A binder to a surface that mixes greasy side chains with charged ones has to cover the hydrocarbon while finding a partner for each charge it takes out of water. The integrase SAM-like N-terminal domain-containing protein from Ruminococcus albus posed this problem at a largely helical site, where leucine, valine and phenylalanine lay among lysines and an aspartate.

The target sequence was: MLFEKQNNNTVEEYMTKWLVNTKRPSLKRSSYDRVEQSLNYQIFPAIGKIKLKKLTADDIQMMLNNLSERSSYSTTKKAYVNLNSCLDLAVLKGDIKKNPIFFYSGIIFMLQNYIFKEFL

The starting nanobody was: QVQLVESGGGLVQAGGSLRLSCAASGRTSSITFMGWFRQAPGKEREFVAAISWSDGSTYYADSVKGRFTISRDNAKNTVYLQMNSLKPEDTAVYYCAALAKITDGGRGYYEKYWGQGTQVTVSS

In silico complex, binder last:
């Protein structure tokens, strides 16, 4: 298939291209480094080897749950925001049919509870 | 629910420039991305550029990097595509697109909205 490589990327391959090709021209170096760290230390160890088209909400929820147990709200939220932004762009471009984060109410509930706990 | 209206297309010589505009109206608060796609005769619609509503990040197809610039007007729900160094291969109908994420009753869904398209013709 002419487009087999482009449509069969892992999360790591897709988000690396996303970071280099789309975020680097638009971000200051320090902001780029923070996004790169979020990908390399928080996203890719958990889901990086999963094929983009096979990534599920449960995979993402497990990633976020593990992050929330060992990291601050800010760190967990940044991983969520970076992943969600990349997946939404993938939907727009037609590389995947849907962003699994959007359709998973458990992720939304967990983030809302984070906010509540920060006030207590 | 969201209407997209493109403008700015036309005929231009190779090496020239055009600026496309797309105004969004209606229920625009759920838009997460706006962007541009194009379709040349006999070809499939292809991605050109997009801009994120959350952080303003811009994204480009390889074929247009360095020549095209997408931008937005924060106050007007309008995106622009500045097209420089135009080539005959850029000839196409250009479509504005928006991606909206809508939550209704605890359930979410995507809606994609398309404009009617504006013709861009680049002559030799």
């Amino acid at each position: 298939m002419l487009f087999e490589k482009q449509n069969n990327n892992t999360v790591e391959e897709y988000m690396t291209k996303w970071l280099v090709n789309t975020k680097r021209p638009s971000l200051k170096r320090s902001s780029y480094d923070r996004v790169e760290q979020s990908l390399n230390y928080q996203i890719f160890p958990a889901i990086g080897k999963i094929k983009l088209k096979k990534l599920t909400a449960d995979d993402i929820q497990m990633m976020l749950n593990n992050l929330s147990e060992r990291s601050s709200y800010s760190t967990t939220k940044k991983a969520y925001v970076n992943l969600n932004s990349c997946l939404d762009l993938a939907v727009l471009k037609g590389d995947i049919k849907k962003n699994p984060i959007f359709f998973y109410s458990g992720i939304i509930f967990m983030l809302q509870n984070y906010i509540f706990k920060e006030f207590l | 629910q969201v209407q997209l209206v493109e403008s700015g297309g036309g005929l231009v010589q190779a090496g020239g420039s055009l600026r496309l505009s797309c105004a969004a109206s209606g229920r625009t608060s759920s838009i997460t991305f706006m962007g541009w796609f194009r379709q040349a005769p006999g070809k499939e619609r292809e991605f050109v550029a997009a801009i994120s509503w959350s952080d303003g990040s811009t994204y480009y197809a390889d074929s247009v990097k360095g020549r095209f610039t997408i931008s937005r007007d924060n106050a007007k729900n309008t995106v622009y595509l500045q097209m420089n160094s135009l080539k005959p291969e850029d000839t196409a109908v250009y479509y504005c697109a928006a991606l909206a994420k809508i939550t209704d009753g605890g359930r979410g869904y995507y809606e994609k909205y398309w404009g009617q398209g504006t013709q861009v013709t680049v002559s030799s």

Every verdict on binding came from a prediction, and the structures, too, were computed rather than measured. Residues were numbered sequentially along each chain, without an antibody scheme. Each mutant was made from, and compared with, the best design so far, called the incumbent.

In the starting model, binder residues F33, F37, L99 and K112 surrounded target L92, while binder K101 and Y110 engaged target D88. The nanobody's CDR2 loop met target W18, T22 and K23.

T32K+F33K+Y59L was predicted to impair binding severely, and no reliable pose emerged. In the incumbent, CDR1 residue T32 had no stable partner, but F33 covered target D88, L89 and L92, and CDR2 residue Y59 lay against target W18, T22 and L89. Placing a charge beside the leucines was a plausible cost.

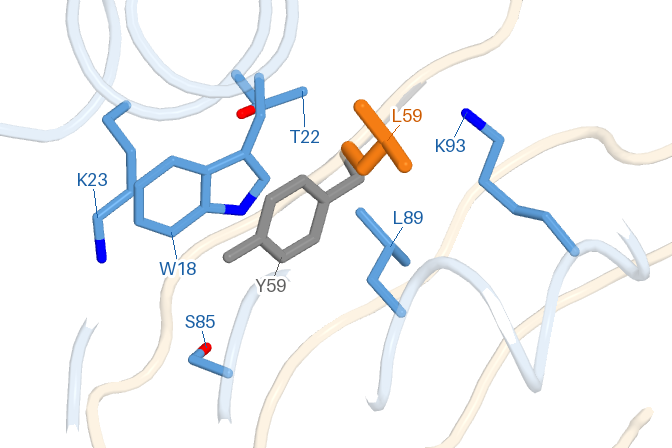
Y59L is overlaid on the earlier pose near target W18, T22 and L89, with the old side chain gray, the new one orange and target residues blue. Only one of the repeated predictions is pictured each time, with dashes for its possible hydrogen bonds; only those that persist from model to model count as bonds in the text.

T58N+K112G was computed to be strongly unfavorable. Binder T58 had only grazed the target, whereas K112 in CDR3 had hydrogen-bonded to the backbone of target V91 and rested on L92. Glycine had no side chain for either job, though the mutant's placement was too uncertain to confirm the cause.

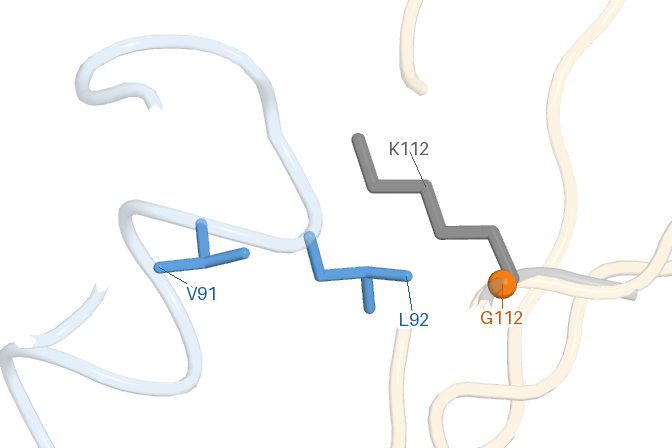
K112G is superimposed on the earlier pose beside target V91 and L92.

For A50K+S57E+T58L, the prediction was greatly impaired binding, without a dependable pose. These CDR2 edits removed the serine that hydrogen-bonded to target K23 and put lysine where alanine had brushed target L89 and L92, perhaps too tight and oily a space for it.

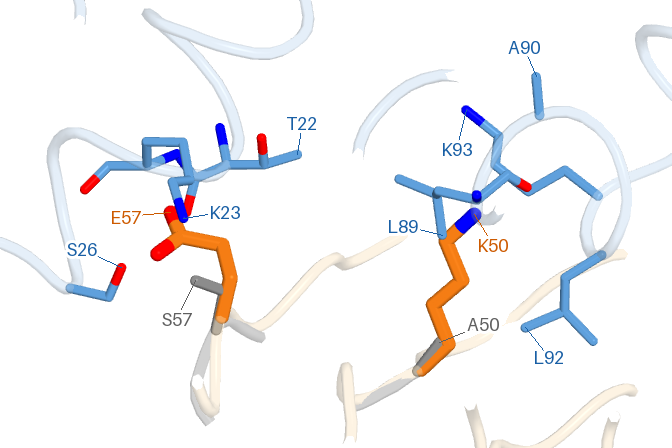
A50K+S57E is mapped onto the earlier pose near target K23, L89 and L92.

T32R+T58Y was computed to be unfavorable. Neither threonine had much contact with the target, and the mutant could not be placed reliably, so the contacts offered no explanation.

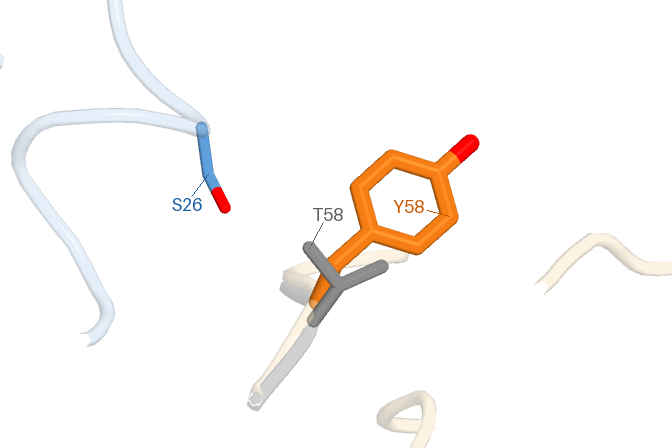
T58Y is shown beside target S26.

S57T+A97Y+Y110W was predicted to impair binding sharply and left the pose unresolved. In CDR3, Y110 had hydrogen-bonded to target D88 and spread over V91, F102 and F103, while A97 had just reached target L92. Larger rings may have crowded these positions.

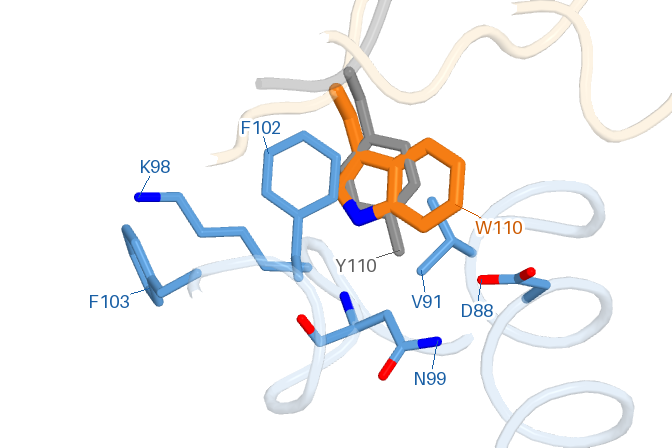
Y110W is shown among target D88, V91, F102 and F103.

F33Y+K112I was predicted to improve binding greatly, and this mutant became the incumbent. Y33 kept the ring's packing on target D88, L89 and L92 and added hydrogen bonds to the side chain and backbone of target S85. Binder T58 also gained a backbone hydrogen bond with target K23. I112 gave up the lysine's hydrogen bond and only skimmed target V91. The new hydroxyl thus seemed the likelier source of the gain, although neither edit was tested alone.

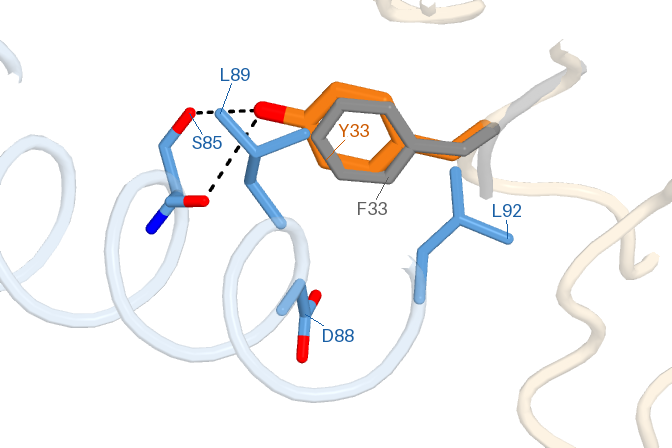
F33Y is shown with target S85, D88, L89 and L92.

D55L+Y59F+G108E was computed to be highly unfavorable, with no trustworthy pose. Binder D55 and G108 had been marginal contacts, but Y59 had lain against target W18, N21, T22, L89 and K93. Removing polar groups from CDR2 may have suited this partly polar surface poorly, as may putting a carboxylate near target F102 and F103.

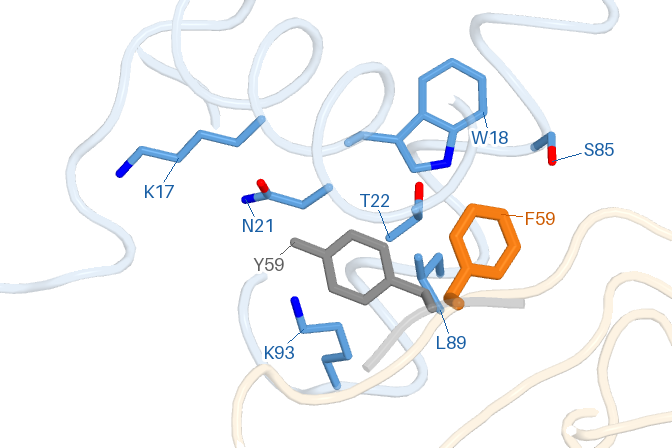
Y59F is shown near target W18, N21, T22, L89 and K93.

Severely impaired binding was predicted for G56F+L99I+I112L, whose placement was uncertain. L99 in CDR3 had fitted against target D88, V91 and L92, and isoleucine, which branches nearer the backbone, might not have matched that fit. Replacing the flexible G56 could equally have strained CDR2.

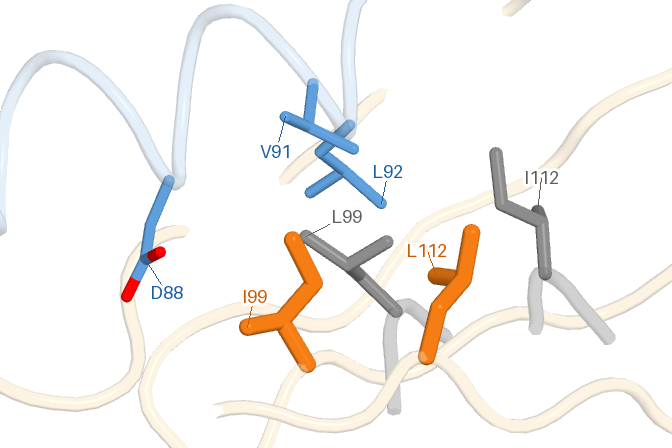
L99I+I112L is shown against target D88, V91 and L92.

Y59D+K101R+Y110L was computed to be strongly favorable, and all three edits passed into the new incumbent. D59 still touched target T22 and L89 and now formed a salt bridge with K93. R101 preserved the salt bridge to target D88 and the packing on F102, and this side chain, richer in hydrogen-bond donors, also reached N84. L110 lost the hydrogen bond to target D88 but still covered D88, V91 and F102. Elsewhere, binder D55 gained a salt bridge with target K23, while binder T58 and K65 lost hydrogen bonds. Better charge pairing probably helped, but the credit belonged to the set.

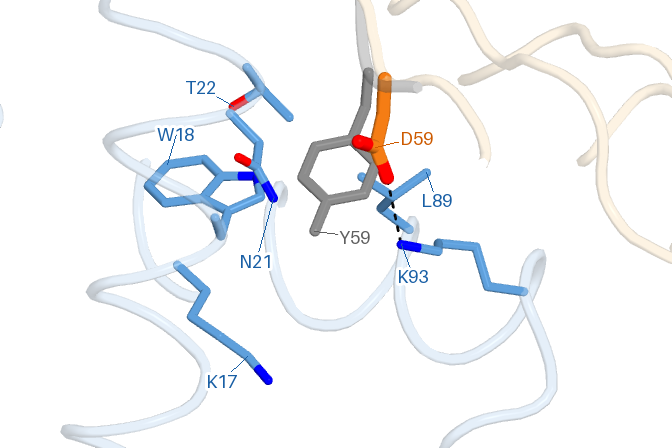
Y59D is shown with target T22, L89 and K93.

L99D+R101W+G108L was predicted to impair binding drastically and yielded no convincing pose. Tryptophan could not replace the arginine's salt bridge, and aspartate stood where leucine had met target D88 and L92. The target's carboxylate had presumably exchanged a partner for a repulsive neighbor.

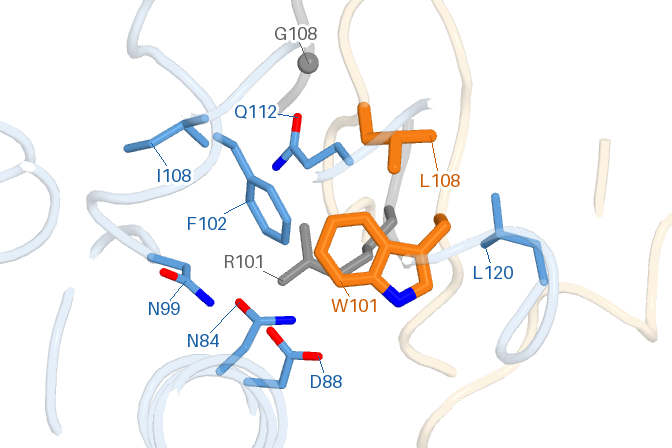
R101W+G108L is shown near target N84, D88 and F102.

R101K+G108S+L110Y, which reversed two accepted edits, was computed to be very unfavorable. K101 kept the salt bridge to target D88 but lost the hydrogen bond to N84, and binder G106 lost its backbone hydrogen bond to target S105. Those losses may have outweighed the hydrogen bonds from Y110 to target D88 and N99. More contacts at one position did not ensure a better design.

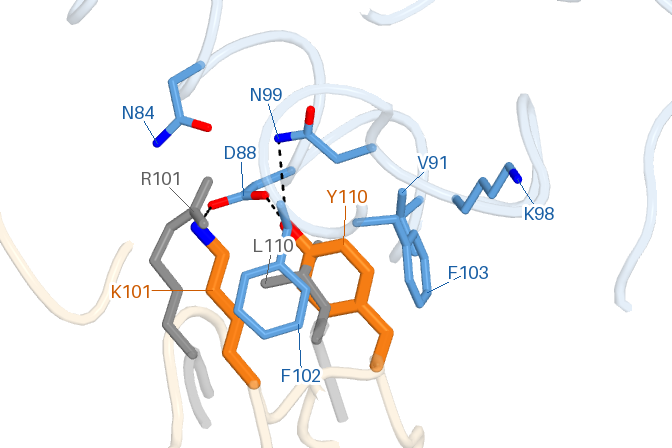
R101K+L110Y is shown with target N84, D88, N99 and F102.

D59T+G106D was predicted to impair binding. T59 traded the salt bridge with target K93 for a hydrogen bond to T22, and D106 in CDR3 lacked the glycine's backbone bond to target S105. Either loss could have been responsible.

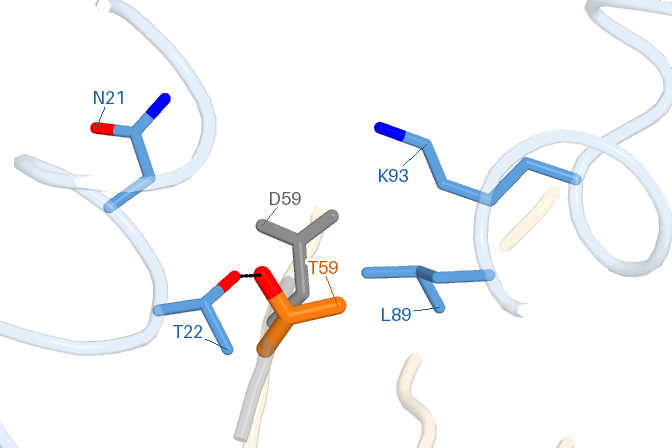
D59T is shown beside target T22, L89 and K93.

The pair D55Q+S57K was computed to be markedly unfavorable. Position 55 lost its salt bridge to target K23, and position 57 left target T22 to hydrogen-bond with N82. A more positive CDR2 seemed to have shifted away from the target's lysine.

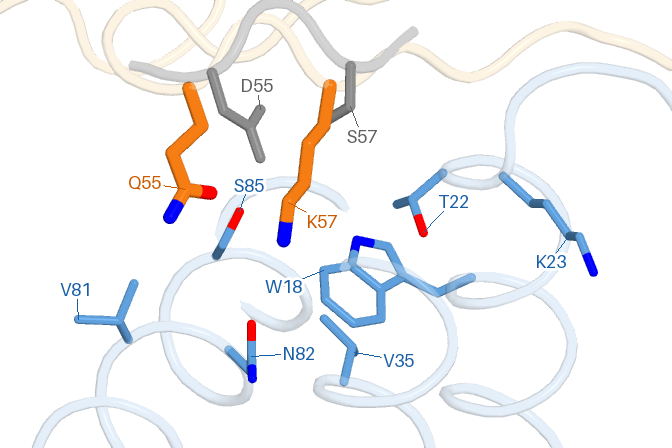
D55Q+S57K is shown with target T22, K23, V81 and N82.

With Y33W+T103Y+L110T, binding was predicted to be impaired. W33 kept the hydrogen bond to the backbone of target S85 but lost both the bond to its side chain and the packing on L92. T110 scarcely reached target D88 and V91. New packing of binder Y103 on target Y104 apparently did not compensate.

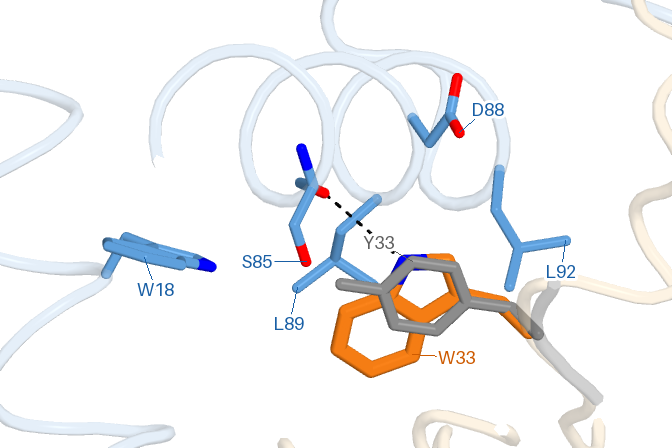
Y33W is shown among target S85, D88, L89 and L92.

R101N+T103V was computed to be unfavorable. The short, neutral N101 still touched target F102 but had neither the salt bridge to D88 nor the hydrogen bond to N84. Since binder T103 had made little contact, losing arginine was the likelier cause.

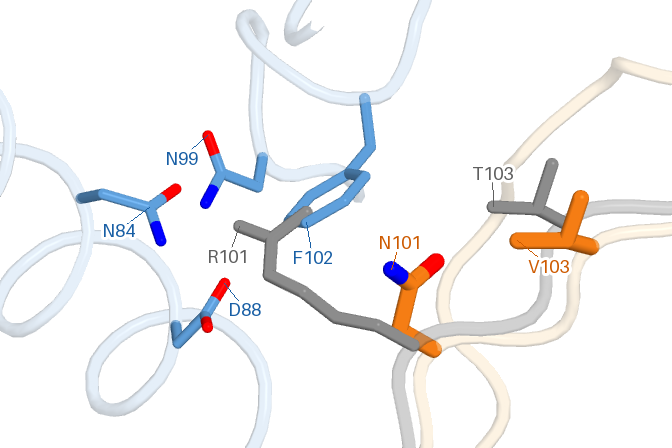
R101N+T103V is shown near target N84, D88 and F102.

S57A+T58D+L99D was predicted to impair binding substantially. Contacts at the two CDR2 positions changed little, but D99 no longer packed against target D88, binder Y33 lost its packing on target L92, and binder R101 lost its packing on target F102. Repulsion between the aspartates may have loosened the center of the interface.

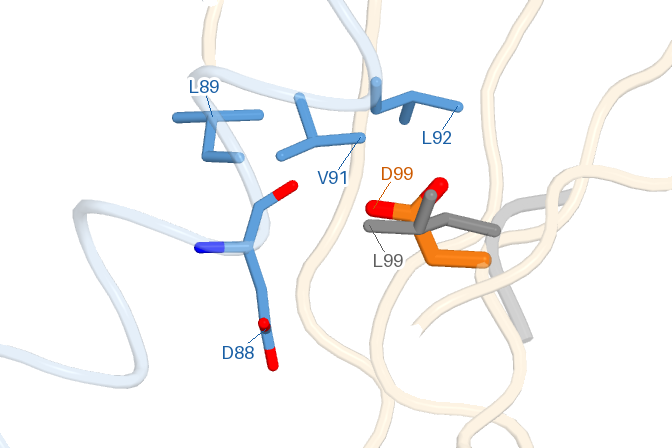
L99D is shown beside target D88, V91 and L92.

A50F+S57L+Y109H was computed to be strongly unfavorable, and its pose remained doubtful. Binder S57 had rested on target T22, and Y109 had hardly met the target. Phenylalanine at position 50, like lysine earlier, may have been too large beside target L89 and L92.

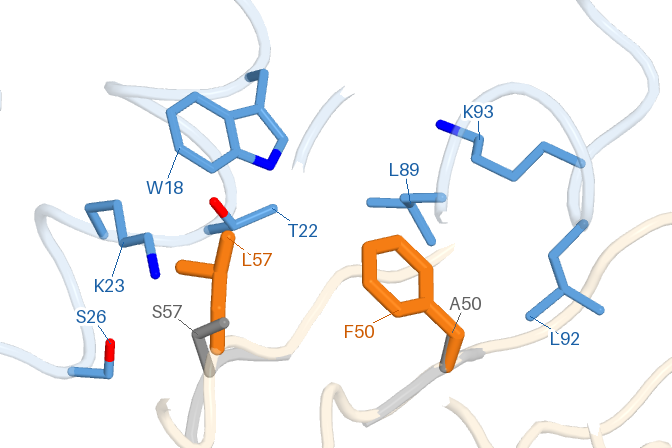
A50F+S57L is overlaid on the earlier pose near target T22, L89 and L92.

Y33K+I102W was predicted to impair binding severely, with no reliable model of the complex. Binder I102 had been peripheral, whereas Y33 had bonded to target S85 and covered L89 and L92. As with F33K, exchanging a ring for a charge probably suited those leucines badly.

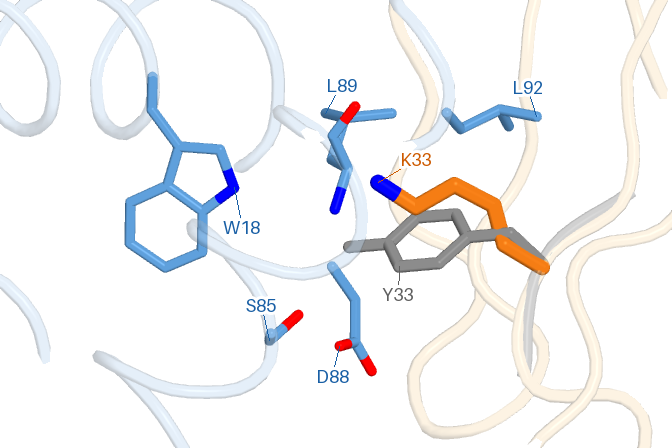
Y33K is superimposed on the earlier pose with target S85, L89 and L92.

The best design overall carried F33Y+Y59D+K101R+Y110L+K112I and was predicted to bind far better than the start, through a confidently modelled interface.

Its sequence was: QVQLVESGGGLVQAGGSLRLSCAASGRTSSITYMGWFRQAPGKEREFVAAISWSDGSTDYADSVKGRFTISRDNAKNTVYLQMNSLKPEDTAVYYCAALARITDGGRGYLEIYWGQGTQVTVSS

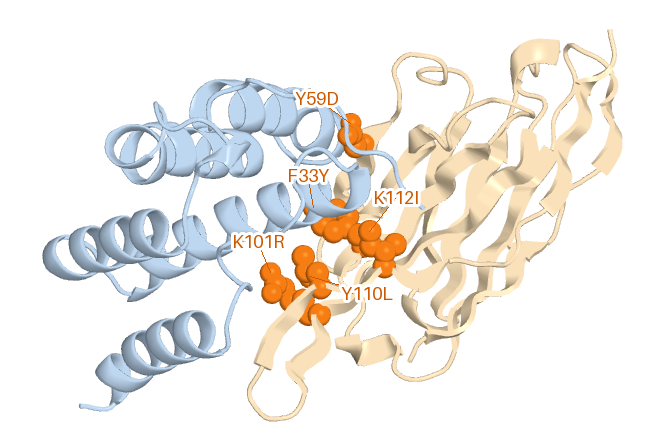
The whole final complex is shown with the target pale blue, the binder pale orange and the side chains that differ from the start as orange spheres.

The predictions favored a binder that covered target L89, V91 and L92 with nonpolar groups and paired the polar residues around them. Tyrosine at binder position 33 did both, bonding to target S85 while F37, L99, L110 and I112 completed the hydrophobic cover. Arginine at 101 suited target D88 and N84, aspartates at 55 and 59 matched target K23 and K93, and glycine at 106 offered its backbone to target S105. Disfavored mutants put charge at binder position 33 or 99, added bulk at 50, or removed these salt bridges. Because edits always came in groups, each preference at a single position remained an inference.